# Sequence changes in a helical minibinder against the DNA polymerase III chi subunit

The target is the chi subunit of DNA polymerase III from Pelistega, part of the bacterial replication machinery; the sequence shown may be one domain of it. The binder is an 84-residue helical minibinder.

Target sequence: MVRIDVAFGAEHRIRQASQAAYRRFLKGGQMLVYCSDEARLTAFSKALWAVDKTAFVPHPRWDASMVQLIQSGRLPLVHIFLCTQLDENILTAWSDKTLPWLLNLDVQCPPAYERFERVLEIVSNHPTDRDLARERMLTYKNAGHQLVYYDLSKPLKQR

Starting binder sequence: MTRQEKFLEEMKPFLKPEQLKKLEKLFKTYENNGNLSEKEKKEFIFLLKVAFQNILEDIKDDVSKEEYQKVKEEFEKYLEKIKS

A model of the two together, with the target as the first chain:
């Protein structure tokens, strides 16, 4: 059973995602940001660097060389990791710890998303994005996962 | 925790107390005014470089060469953001 948080009504999917990653970072949480498309990850990284003028939010691309860093806990500043694949190397990097929250930037459901306790989905107001997101949400629902919807057009007090 | 508080807390072991106080003041100035004077920007960059070098030295023997380089690159990206 996975909890899928669905934030809908975003003006810009990637910009909204960078704000969500920033909020997770400020709370001390870890996040994997997934997209099979390198260009979307590059756009996300650009948005995250620009999220706030003085914010320092390290977000390196993940690869297998980073397992020691993750397991050691030596670098508490590094909470956000970007990846184009969700293979066994990254899925086992946290050993006996819970995996980070998974932020999906792809148009399809992330591979192996079932391994995560928490998946974040951002849906913009663009019609194509809404149509693709509807298919992802149906996939999650038909698999028996918990969907929790957040309307971004409403006040932020309850987030 | 605010974004300033989180960043300053992470830097605390890597700066002297007087350096940390100066960094905090420069953060407030930058956020309030949207910019720093040339003198203030040079001091801000200097203090960030001191902290980043101390972090890199602290981890140097405990991480792989590749991990060290990735962290260093993130520090360099931030410094470039501040310079711009």
């Amino acid at each position: 059973m996975v909890r899928i948080d669905v934030a809908f009504g975003a003006e810009h999917r990637i910009r909204q995602a960078s704000q969500a990653a920033y909020r997770r970072f400020l709370k001390g949480g870890q996040m994997l940001v997934y997209c099979s498309d390198e260009a979307r990850l590059t756009a996300f990284s650009k948005a995250l660097w620009a999220v706030d003028k003085t914010a320092f939010v390290p977000h390196p691309r993940w690869d297998a060389s980073m397992v020691q860093l993750i397991q050691s806990g030596r670098l508490p500043l590094v909470h956000i990791f970007l990846c184009t694949q969700l293979d066994e190397n990254i899925l086992t990097a946290w050993s006996d710890k819970t995996l980070p929250w998974l932020l999906n930037l792809d148009v399809q459901c992330p591979p192996a998303y079932e391994r995560f306790e928490r998946v974040l989905e951002i849906v913009s107001n663009h019609p194509t994005d809404r149509d693709l997101a509807r298919e992802r949400m149906l996939t999650y629902k038909n698999a028996g996962h918990q969907l929790v919807y957040y309307d971004l057009s409403k006040p932020l007090k309850q987030r | 925790m605010t974004r300033q508080e989180k960043f300053l807390e992470e830097m605390k072991p890597f700066l002297k107390p007087e350096q940390l106080k100066k960094l905090e003041k420069l953060f407030k100035t930058y956020e309030n005014n949207g910019n720093l004077s040339e003198k203030e920007k040079k001091e801000f960059i200097f203090l960030l470089k001191v902290a980043f070098q101390n972090i890199l030295e602290d981890i140097k023997d405990d991480v792989s060469k590749e991990e060290y380089q990735k962290v260093k690159e993130e520090f360099e990206k931030y410094l470039e953001k501040i310079k711009s």

Every structure described here is a computer model, and every verdict on binding is a prediction drawn from a modelled interface, not a measurement.

## The site

The target surface combines helical residues, among them Tyr22, Phe25, Leu26, Trp49, Ser65, Met66 and Leu69, with loops running through Asp52 to Arg61 and Gly73 to Leu77. It is largely nonpolar, with charged residues such as Asp52, Asp63 and Arg74 set around it. In the starting binder, helices 1 and 4 supply most of the contacts, and helices 2 and 3 and the loops add the rest.

The parent sequence is the best design so far, and each step changes it. At first it is the starting binder.

## The Gly34 loop and the charged contacts

The first step is G34W. Binder Gly34 sits in a loop, where its backbone hydrogen-bonds to target Lys53. The substitution is expected to reduce affinity greatly, so the parent sequence stands. The model offers no dependable placement for Trp34; a likely reason is that a large ring is hard to fit where glycine has no side chain.

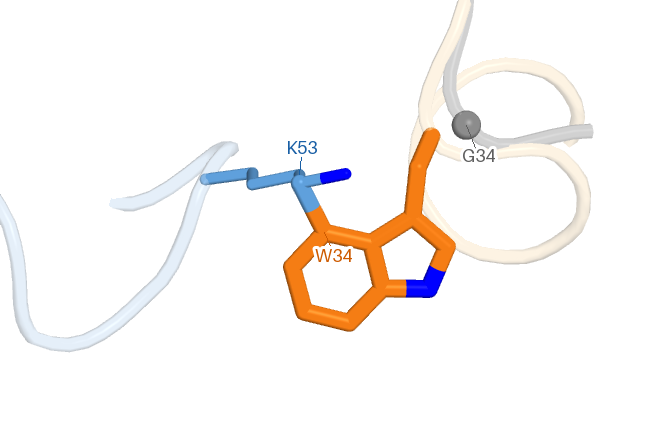
G34W near target Lys53, with the old side chain in gray, the new one in orange and the target's residues in blue. Here and below, any dashes link polar atoms that lie close in one sampled model; only those that persist from model to model count as bonds in the text.

The next step pairs D58K+K81N. On helix 3, binder Asp58 forms a salt bridge and a backbone hydrogen bond with target Arg74. On helix 4, binder Lys81 hydrogen-bonds to the backbone of target Trp49, Asp52 and Ala55. The pair is expected to reduce affinity greatly and is not kept. No trustworthy new contacts emerge. Lysine at 58 would place like charge near Arg74, but the pair does not show which change does the harm.

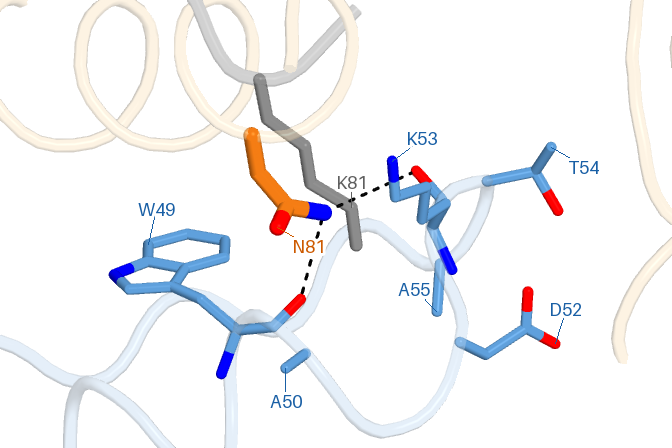
K81N near target Trp49, Ala50, Asp52, Lys53, Thr54 and Ala55.

L8I+E10R falls on helix 1. Binder Leu8 has no steady contact with the target, while binder Glu10 lies against target Pro76 and Leu77. A large loss of affinity is predicted, and the parent sequence is unchanged. The variant's pose is uncertain, and the old contacts alone do not explain so large a drop.

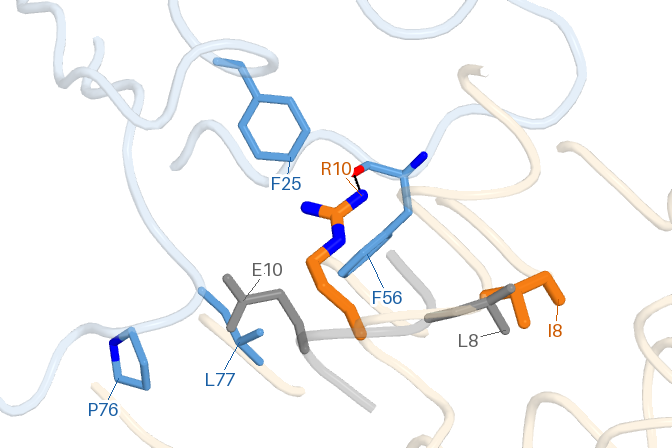
L8I and E10R near target Phe25, Phe56, Pro76 and Leu77.

E74R+K81R puts arginine at two helix 4 positions. Binder Glu74 touches target Pro58 and Pro60 and hydrogen-bonds to the backbone of His59; binder Lys81 makes the contacts given above. This step, too, is expected to reduce affinity greatly, and it is dropped. With no reliable pose, the two effects cannot be separated, though the reversed charge at 74 may cost the hydrogen bond to His59.

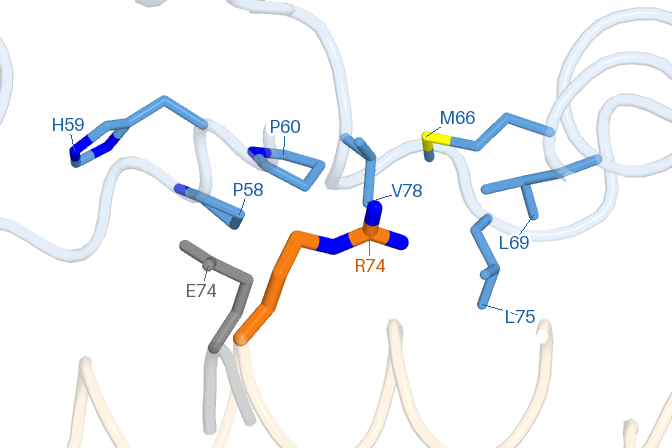
E74R, laid onto the earlier design's pose, near target Pro58, His59, Pro60, Met66, Leu69, Leu75 and Val78.

D58E+K81D returns to the Arg74 and Asp52 contacts. Glutamate keeps the negative charge at 58, whereas aspartate reverses the charge at 81. Affinity is again predicted to fall greatly, and the parent sequence remains. The new contacts cannot be read with confidence. An acid at 81 would probably be unwelcome near target Asp52, but the share of each change is unknown.

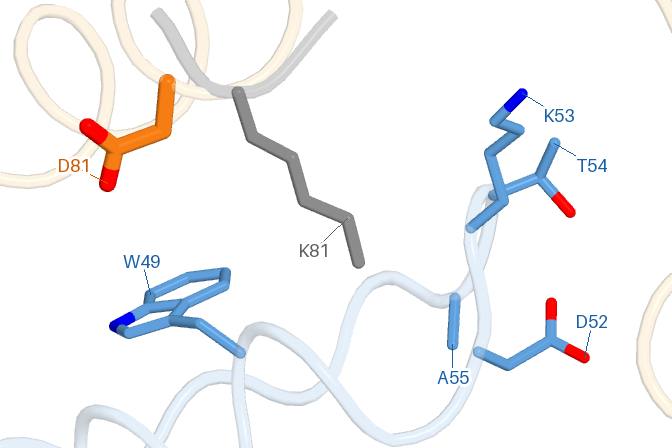
K81D, laid onto the earlier design's pose, near target Trp49, Asp52, Lys53, Thr54 and Ala55.

## Aromatic side chains around Thr54 and Phe56

S64Y+F75G joins a loop change to one on helix 4. Binder Ser64 only grazes target Ser65 and Gln68, while binder Phe75 rests on target Phe56. The step is expected to reduce affinity greatly and goes no further. Its pose is unsettled. Glycine removes the whole aromatic side chain facing Phe56, a plausible cause, although S64Y may contribute.

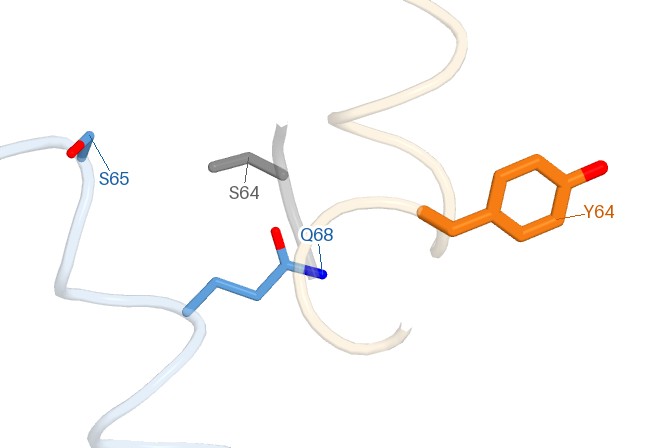
S64Y, laid onto the earlier design's pose, near target Ser65 and Gln68.

With F27H+I82Q, two nonpolar residues become polar. Binder Phe27, on helix 2, lies against target Thr54; binder Ile82, near the end of helix 4, has only a marginal contact with target Lys53. The prediction is a plain reduction in affinity, and the parent sequence is retained. No firm contacts can be assigned to either new residue. Lost nonpolar surface may matter, but the pair leaves its source open.

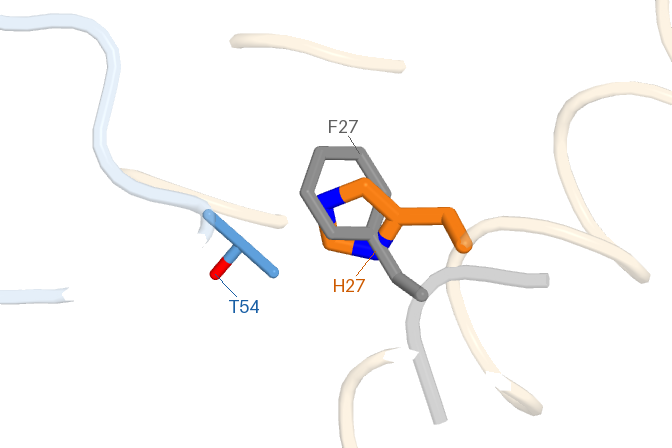
F27H near target Thr54.

Y78V stands alone. Binder Tyr78, on helix 4, packs against target Trp49, Thr54, Ala55 and Phe56, and its side chain hydrogen-bonds to the backbone of Thr54. Removing it is expected to reduce affinity greatly, so tyrosine stays. The variant has no well-defined pose. Valine has neither the ring nor the hydroxyl, which probably accounts for the loss.

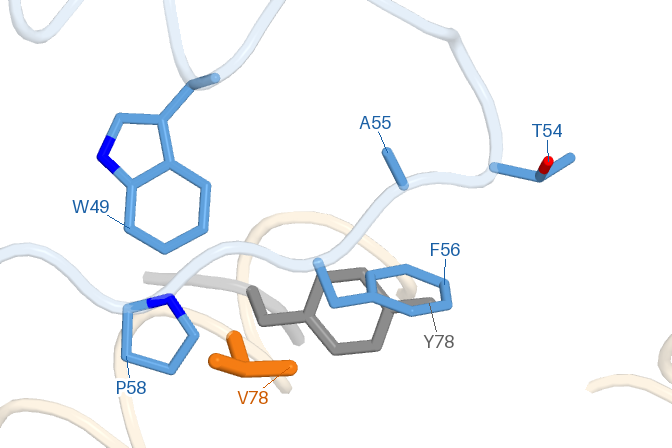
Y78V near target Trp49, Thr54, Ala55, Phe56 and Pro58.

E74L+Y78F keeps a ring at 78 but removes its hydroxyl, and also takes the charge from 74. The old contacts are Glu74 with target Pro58, His59 and Pro60, and Tyr78 with the Trp49 to Phe56 stretch. Predicted affinity drops greatly, and neither change is carried forward. The model does not place the variant clearly. Both substitutions remove a side chain's means of hydrogen-bonding to the target backbone, so either or both could be responsible.

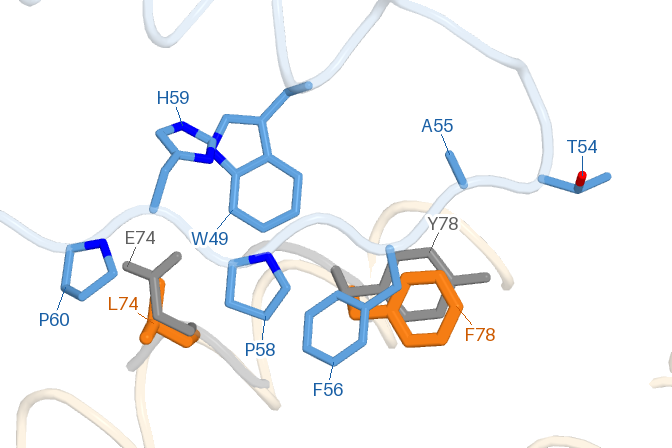
E74L and Y78F near target Trp49, Thr54, Ala55, Phe56, Pro58, His59 and Pro60.

## Met11 and Lys81

M11Q changes a helix 1 residue that packs on target Leu77. The step is expected to reduce affinity plainly, and methionine is kept. Where Gln11 settles is unclear; its polar amide is probably a poorer partner than methionine for nonpolar Leu77.

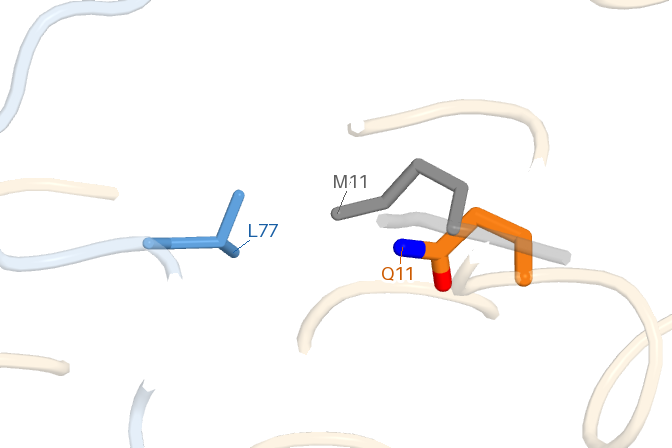
M11Q, laid onto the earlier design's pose, near target Leu77.

K81N now appears by itself, testing the lysine that reaches the backbone of target Trp49, Asp52 and Ala55. Even alone, it is expected to reduce affinity greatly, and the parent sequence holds. The variant's contacts remain unresolved. Asparagine is polar but shorter and uncharged, so it may not replace lysine's reach.

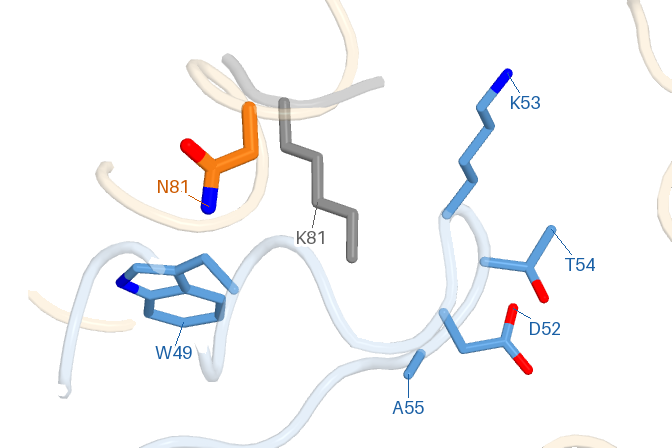
K81N near target Trp49, Asp52, Lys53, Thr54 and Ala55.

K81V places a small nonpolar side chain at the same spot. Again a great loss of affinity is predicted, and lysine remains. No pose is reliable enough to describe, but valine's side chain cannot hydrogen-bond to the target backbone as lysine's does.

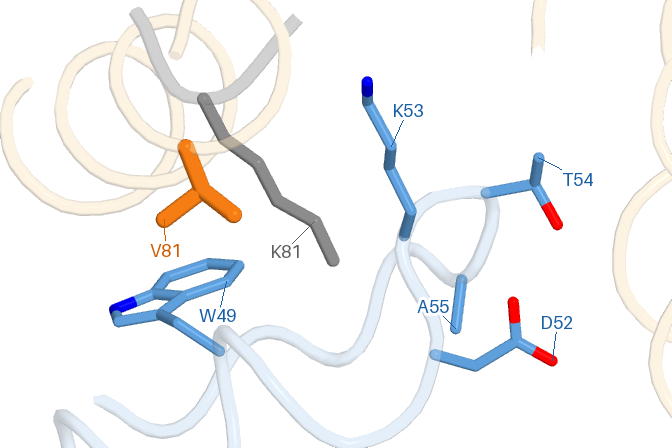
K81V near target Trp49, Asp52, Lys53, Thr54 and Ala55.

K81L offers a larger nonpolar side chain. The added bulk brings no predicted rescue: affinity is expected to fall greatly, and the substitution is rejected. The modelled position is again doubtful. Like valine, leucine lacks the polar end that serves the Trp49, Asp52 and Ala55 backbone.

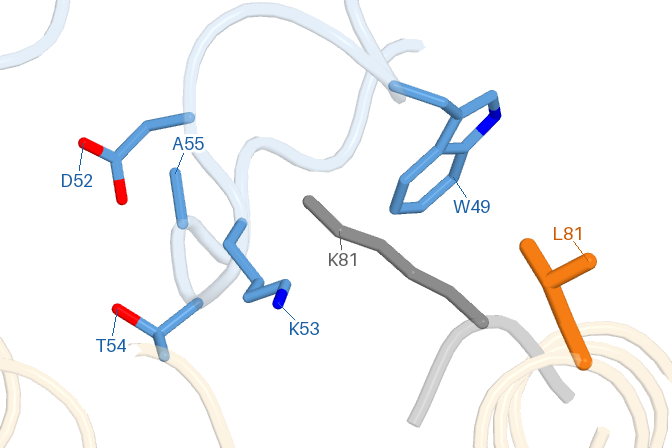
K81L, laid onto the earlier design's pose, near target Trp49, Asp52, Lys53, Thr54 and Ala55.

## Contacts from helices 1, 3 and 4

K6E+E67H changes charge at two sites. Binder Lys6 lies on target Phe25 and Leu26; binder Glu67 packs around target Ser65 to Leu69 and hydrogen-bonds to the backbone of Gln68 and Leu69. The pair is expected to reduce affinity greatly and is left behind. The pose is too uncertain to assign blame, though losing Glu67's hydrogen bonds is one possible cause.

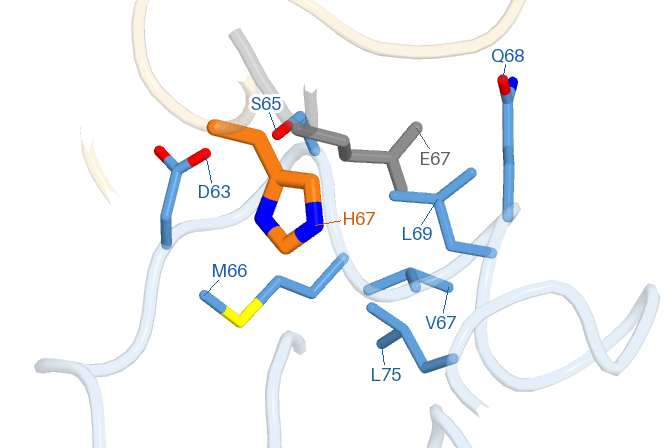
E67H near target Asp63, Ser65, Met66, Val67, Gln68, Leu69 and Leu75.

F52Y+Y78L alters two residues that meet target Phe56. Binder Phe52, on helix 3, packs on it directly, and binder Tyr78 adds its wider set of contacts. The step is expected to reduce affinity greatly, leaving the parent sequence as it was. The model fixes no clear new contacts. Y78L removes a ring and a hydroxyl, a likely cost, but the effect of F52Y is not isolated.

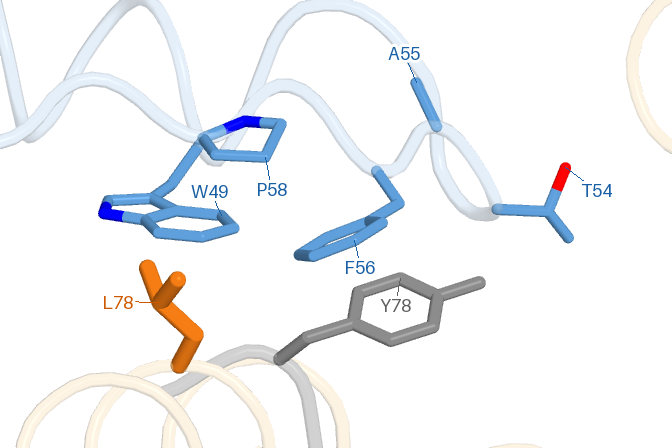
Y78L, laid onto the earlier design's pose, near target Trp49, Thr54, Ala55, Phe56 and Pro58.

## Tyr30, Lys70, Arg3 and Glu67

Y30F+K70Q spans helices 2 and 4. Binder Tyr30 packs on target Lys53 and Thr54. Binder Lys70 touches target Met66, forms a salt bridge with Asp63 and hydrogen-bonds to the backbone of Arg61. The pair is expected to enhance affinity greatly, and both substitutions enter the parent sequence. Phe30 keeps its contact with Thr54; Gln70 loses the salt bridge but still hydrogen-bonds to the Arg61 backbone and now packs on that residue. Elsewhere, binder Glu10 gains a hydrogen bond to the backbone of target Leu77, while a few nonpolar contacts disappear. Removing a positive charge beside Arg61 may help, but the two substitutions are not separated.

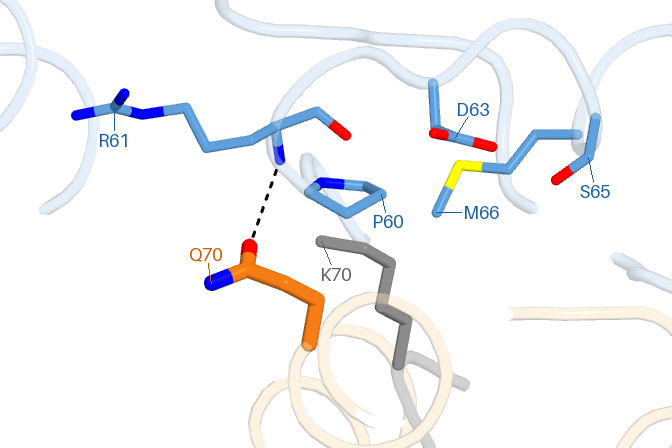
K70Q near target Pro60, Arg61, Asp63, Ser65 and Met66.

R3M+Q4K changes the start of helix 1. In the current parent sequence, binder Arg3 forms a salt bridge with target Asp52, hydrogen-bonds to Tyr22 and packs on Leu26 and Ala55. Binder Gln4 has no steady contact. The step is expected to enhance affinity plainly, and both changes are carried forward. Met3 now packs on target Phe25, Ala55 and Phe56, whereas Lys4 still makes no steady contact. A nonpolar side chain suits those neighbours, which probably offsets the lost salt bridge, though Q4K is not tested apart.

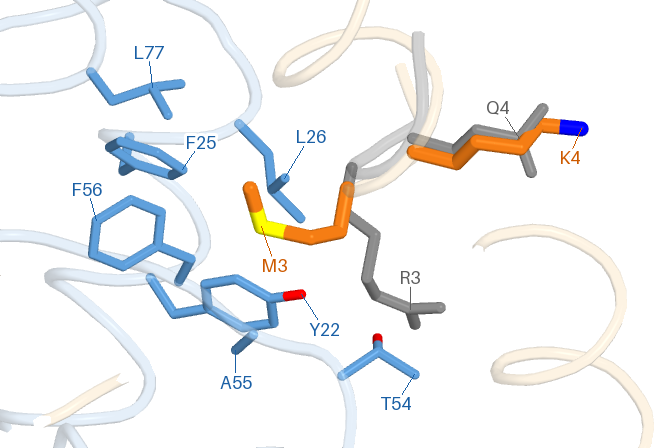
R3M and Q4K near target Tyr22, Phe25, Leu26, Thr54, Ala55, Phe56 and Leu77.

E67L acts alone on helix 4. In the updated parent sequence, binder Glu67 hydrogen-bonds to target Ser65 but lies close to Asp63, which carries the same charge. The substitution is expected to enhance affinity plainly and is kept. Leu67 packs on target Met66. Binder Glu10 regains contact with Pro76, while Ile59 and Glu74 each lose a contact. Relief from like charge, together with a nonpolar match to Met66, is the likely reason.

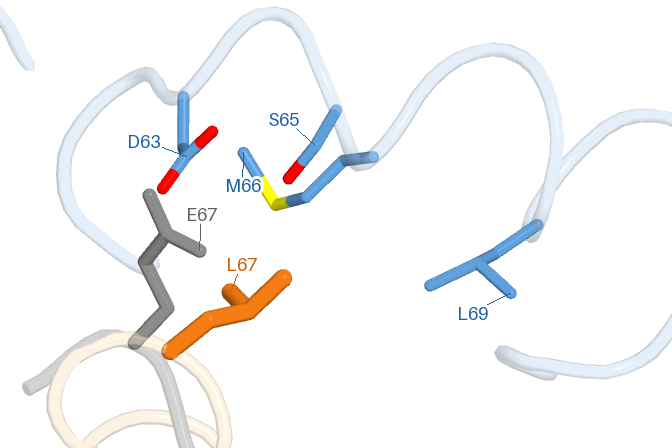
E67L near target Asp63, Ser65, Met66 and Leu69.

## The resulting design

The best design carries R3M, Q4K, Y30F, E67L and K70Q. Its interface is modelled with confidence, and its affinity is predicted to be far higher than that of the starting binder.

Final binder sequence: MTMKEKFLEEMKPFLKPEQLKKLEKLFKTFENNGNLSEKEKKEFIFLLKVAFQNILEDIKDDVSKELYQQVKEEFEKYLEKIKS

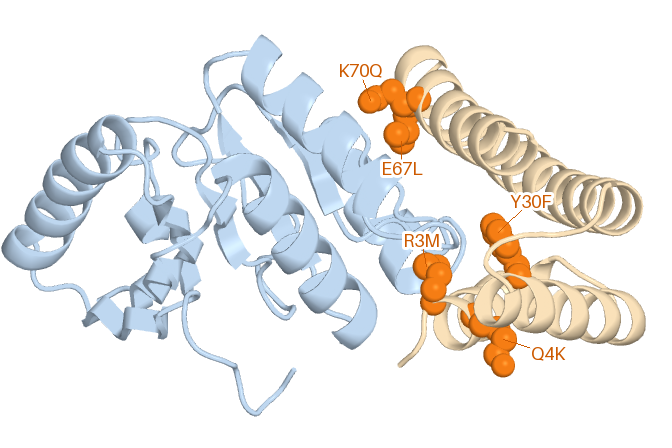
The whole final complex, with the target in pale blue, the binder in pale orange and the side chains that differ from the start shown as orange spheres.

## What this target wants from a binder

The predictions favor a nonpolar face on helix 1. Met11 should stay nonpolar against target Pro76 and Leu77, since glutamine alone is unfavorable there. Met3 appears to suit Phe25, Ala55 and Phe56, with the reservation that it arrived alongside Q4K.

Helix 4 carries the most clearly tested demands. Position 81 needs lysine, whose side chain serves the backbone of target Trp49, Asp52 and Ala55: asparagine, valine and leucine each fail alone in the predictions, and arginine and aspartate appear only in unfavorable pairs. Position 78 favors tyrosine, which combines a ring for Trp49, Ala55 and Phe56 with a hydrogen bond to the Thr54 backbone. Valine alone is unfavorable, as are the pairs containing phenylalanine or leucine.

At position 67, leucine is favored over glutamate near target Asp63 and Met66; histidine was tried only alongside K6E. Phe30 and Gln70 are favored together, without a verdict on either alone. In the loop, Gly34 is best not replaced by tryptophan.

Other contacts are reasonable to preserve but less firmly tested: Asp58 with target Arg74, Glu74 with the His59 backbone, and Phe52 and Phe75 with Phe56. Their substitutions were always paired with others. The main things to avoid are losing the polar reach of Lys81, stripping the ring from Tyr78, placing a polar side chain against Leu77 and setting an acid beside Asp63.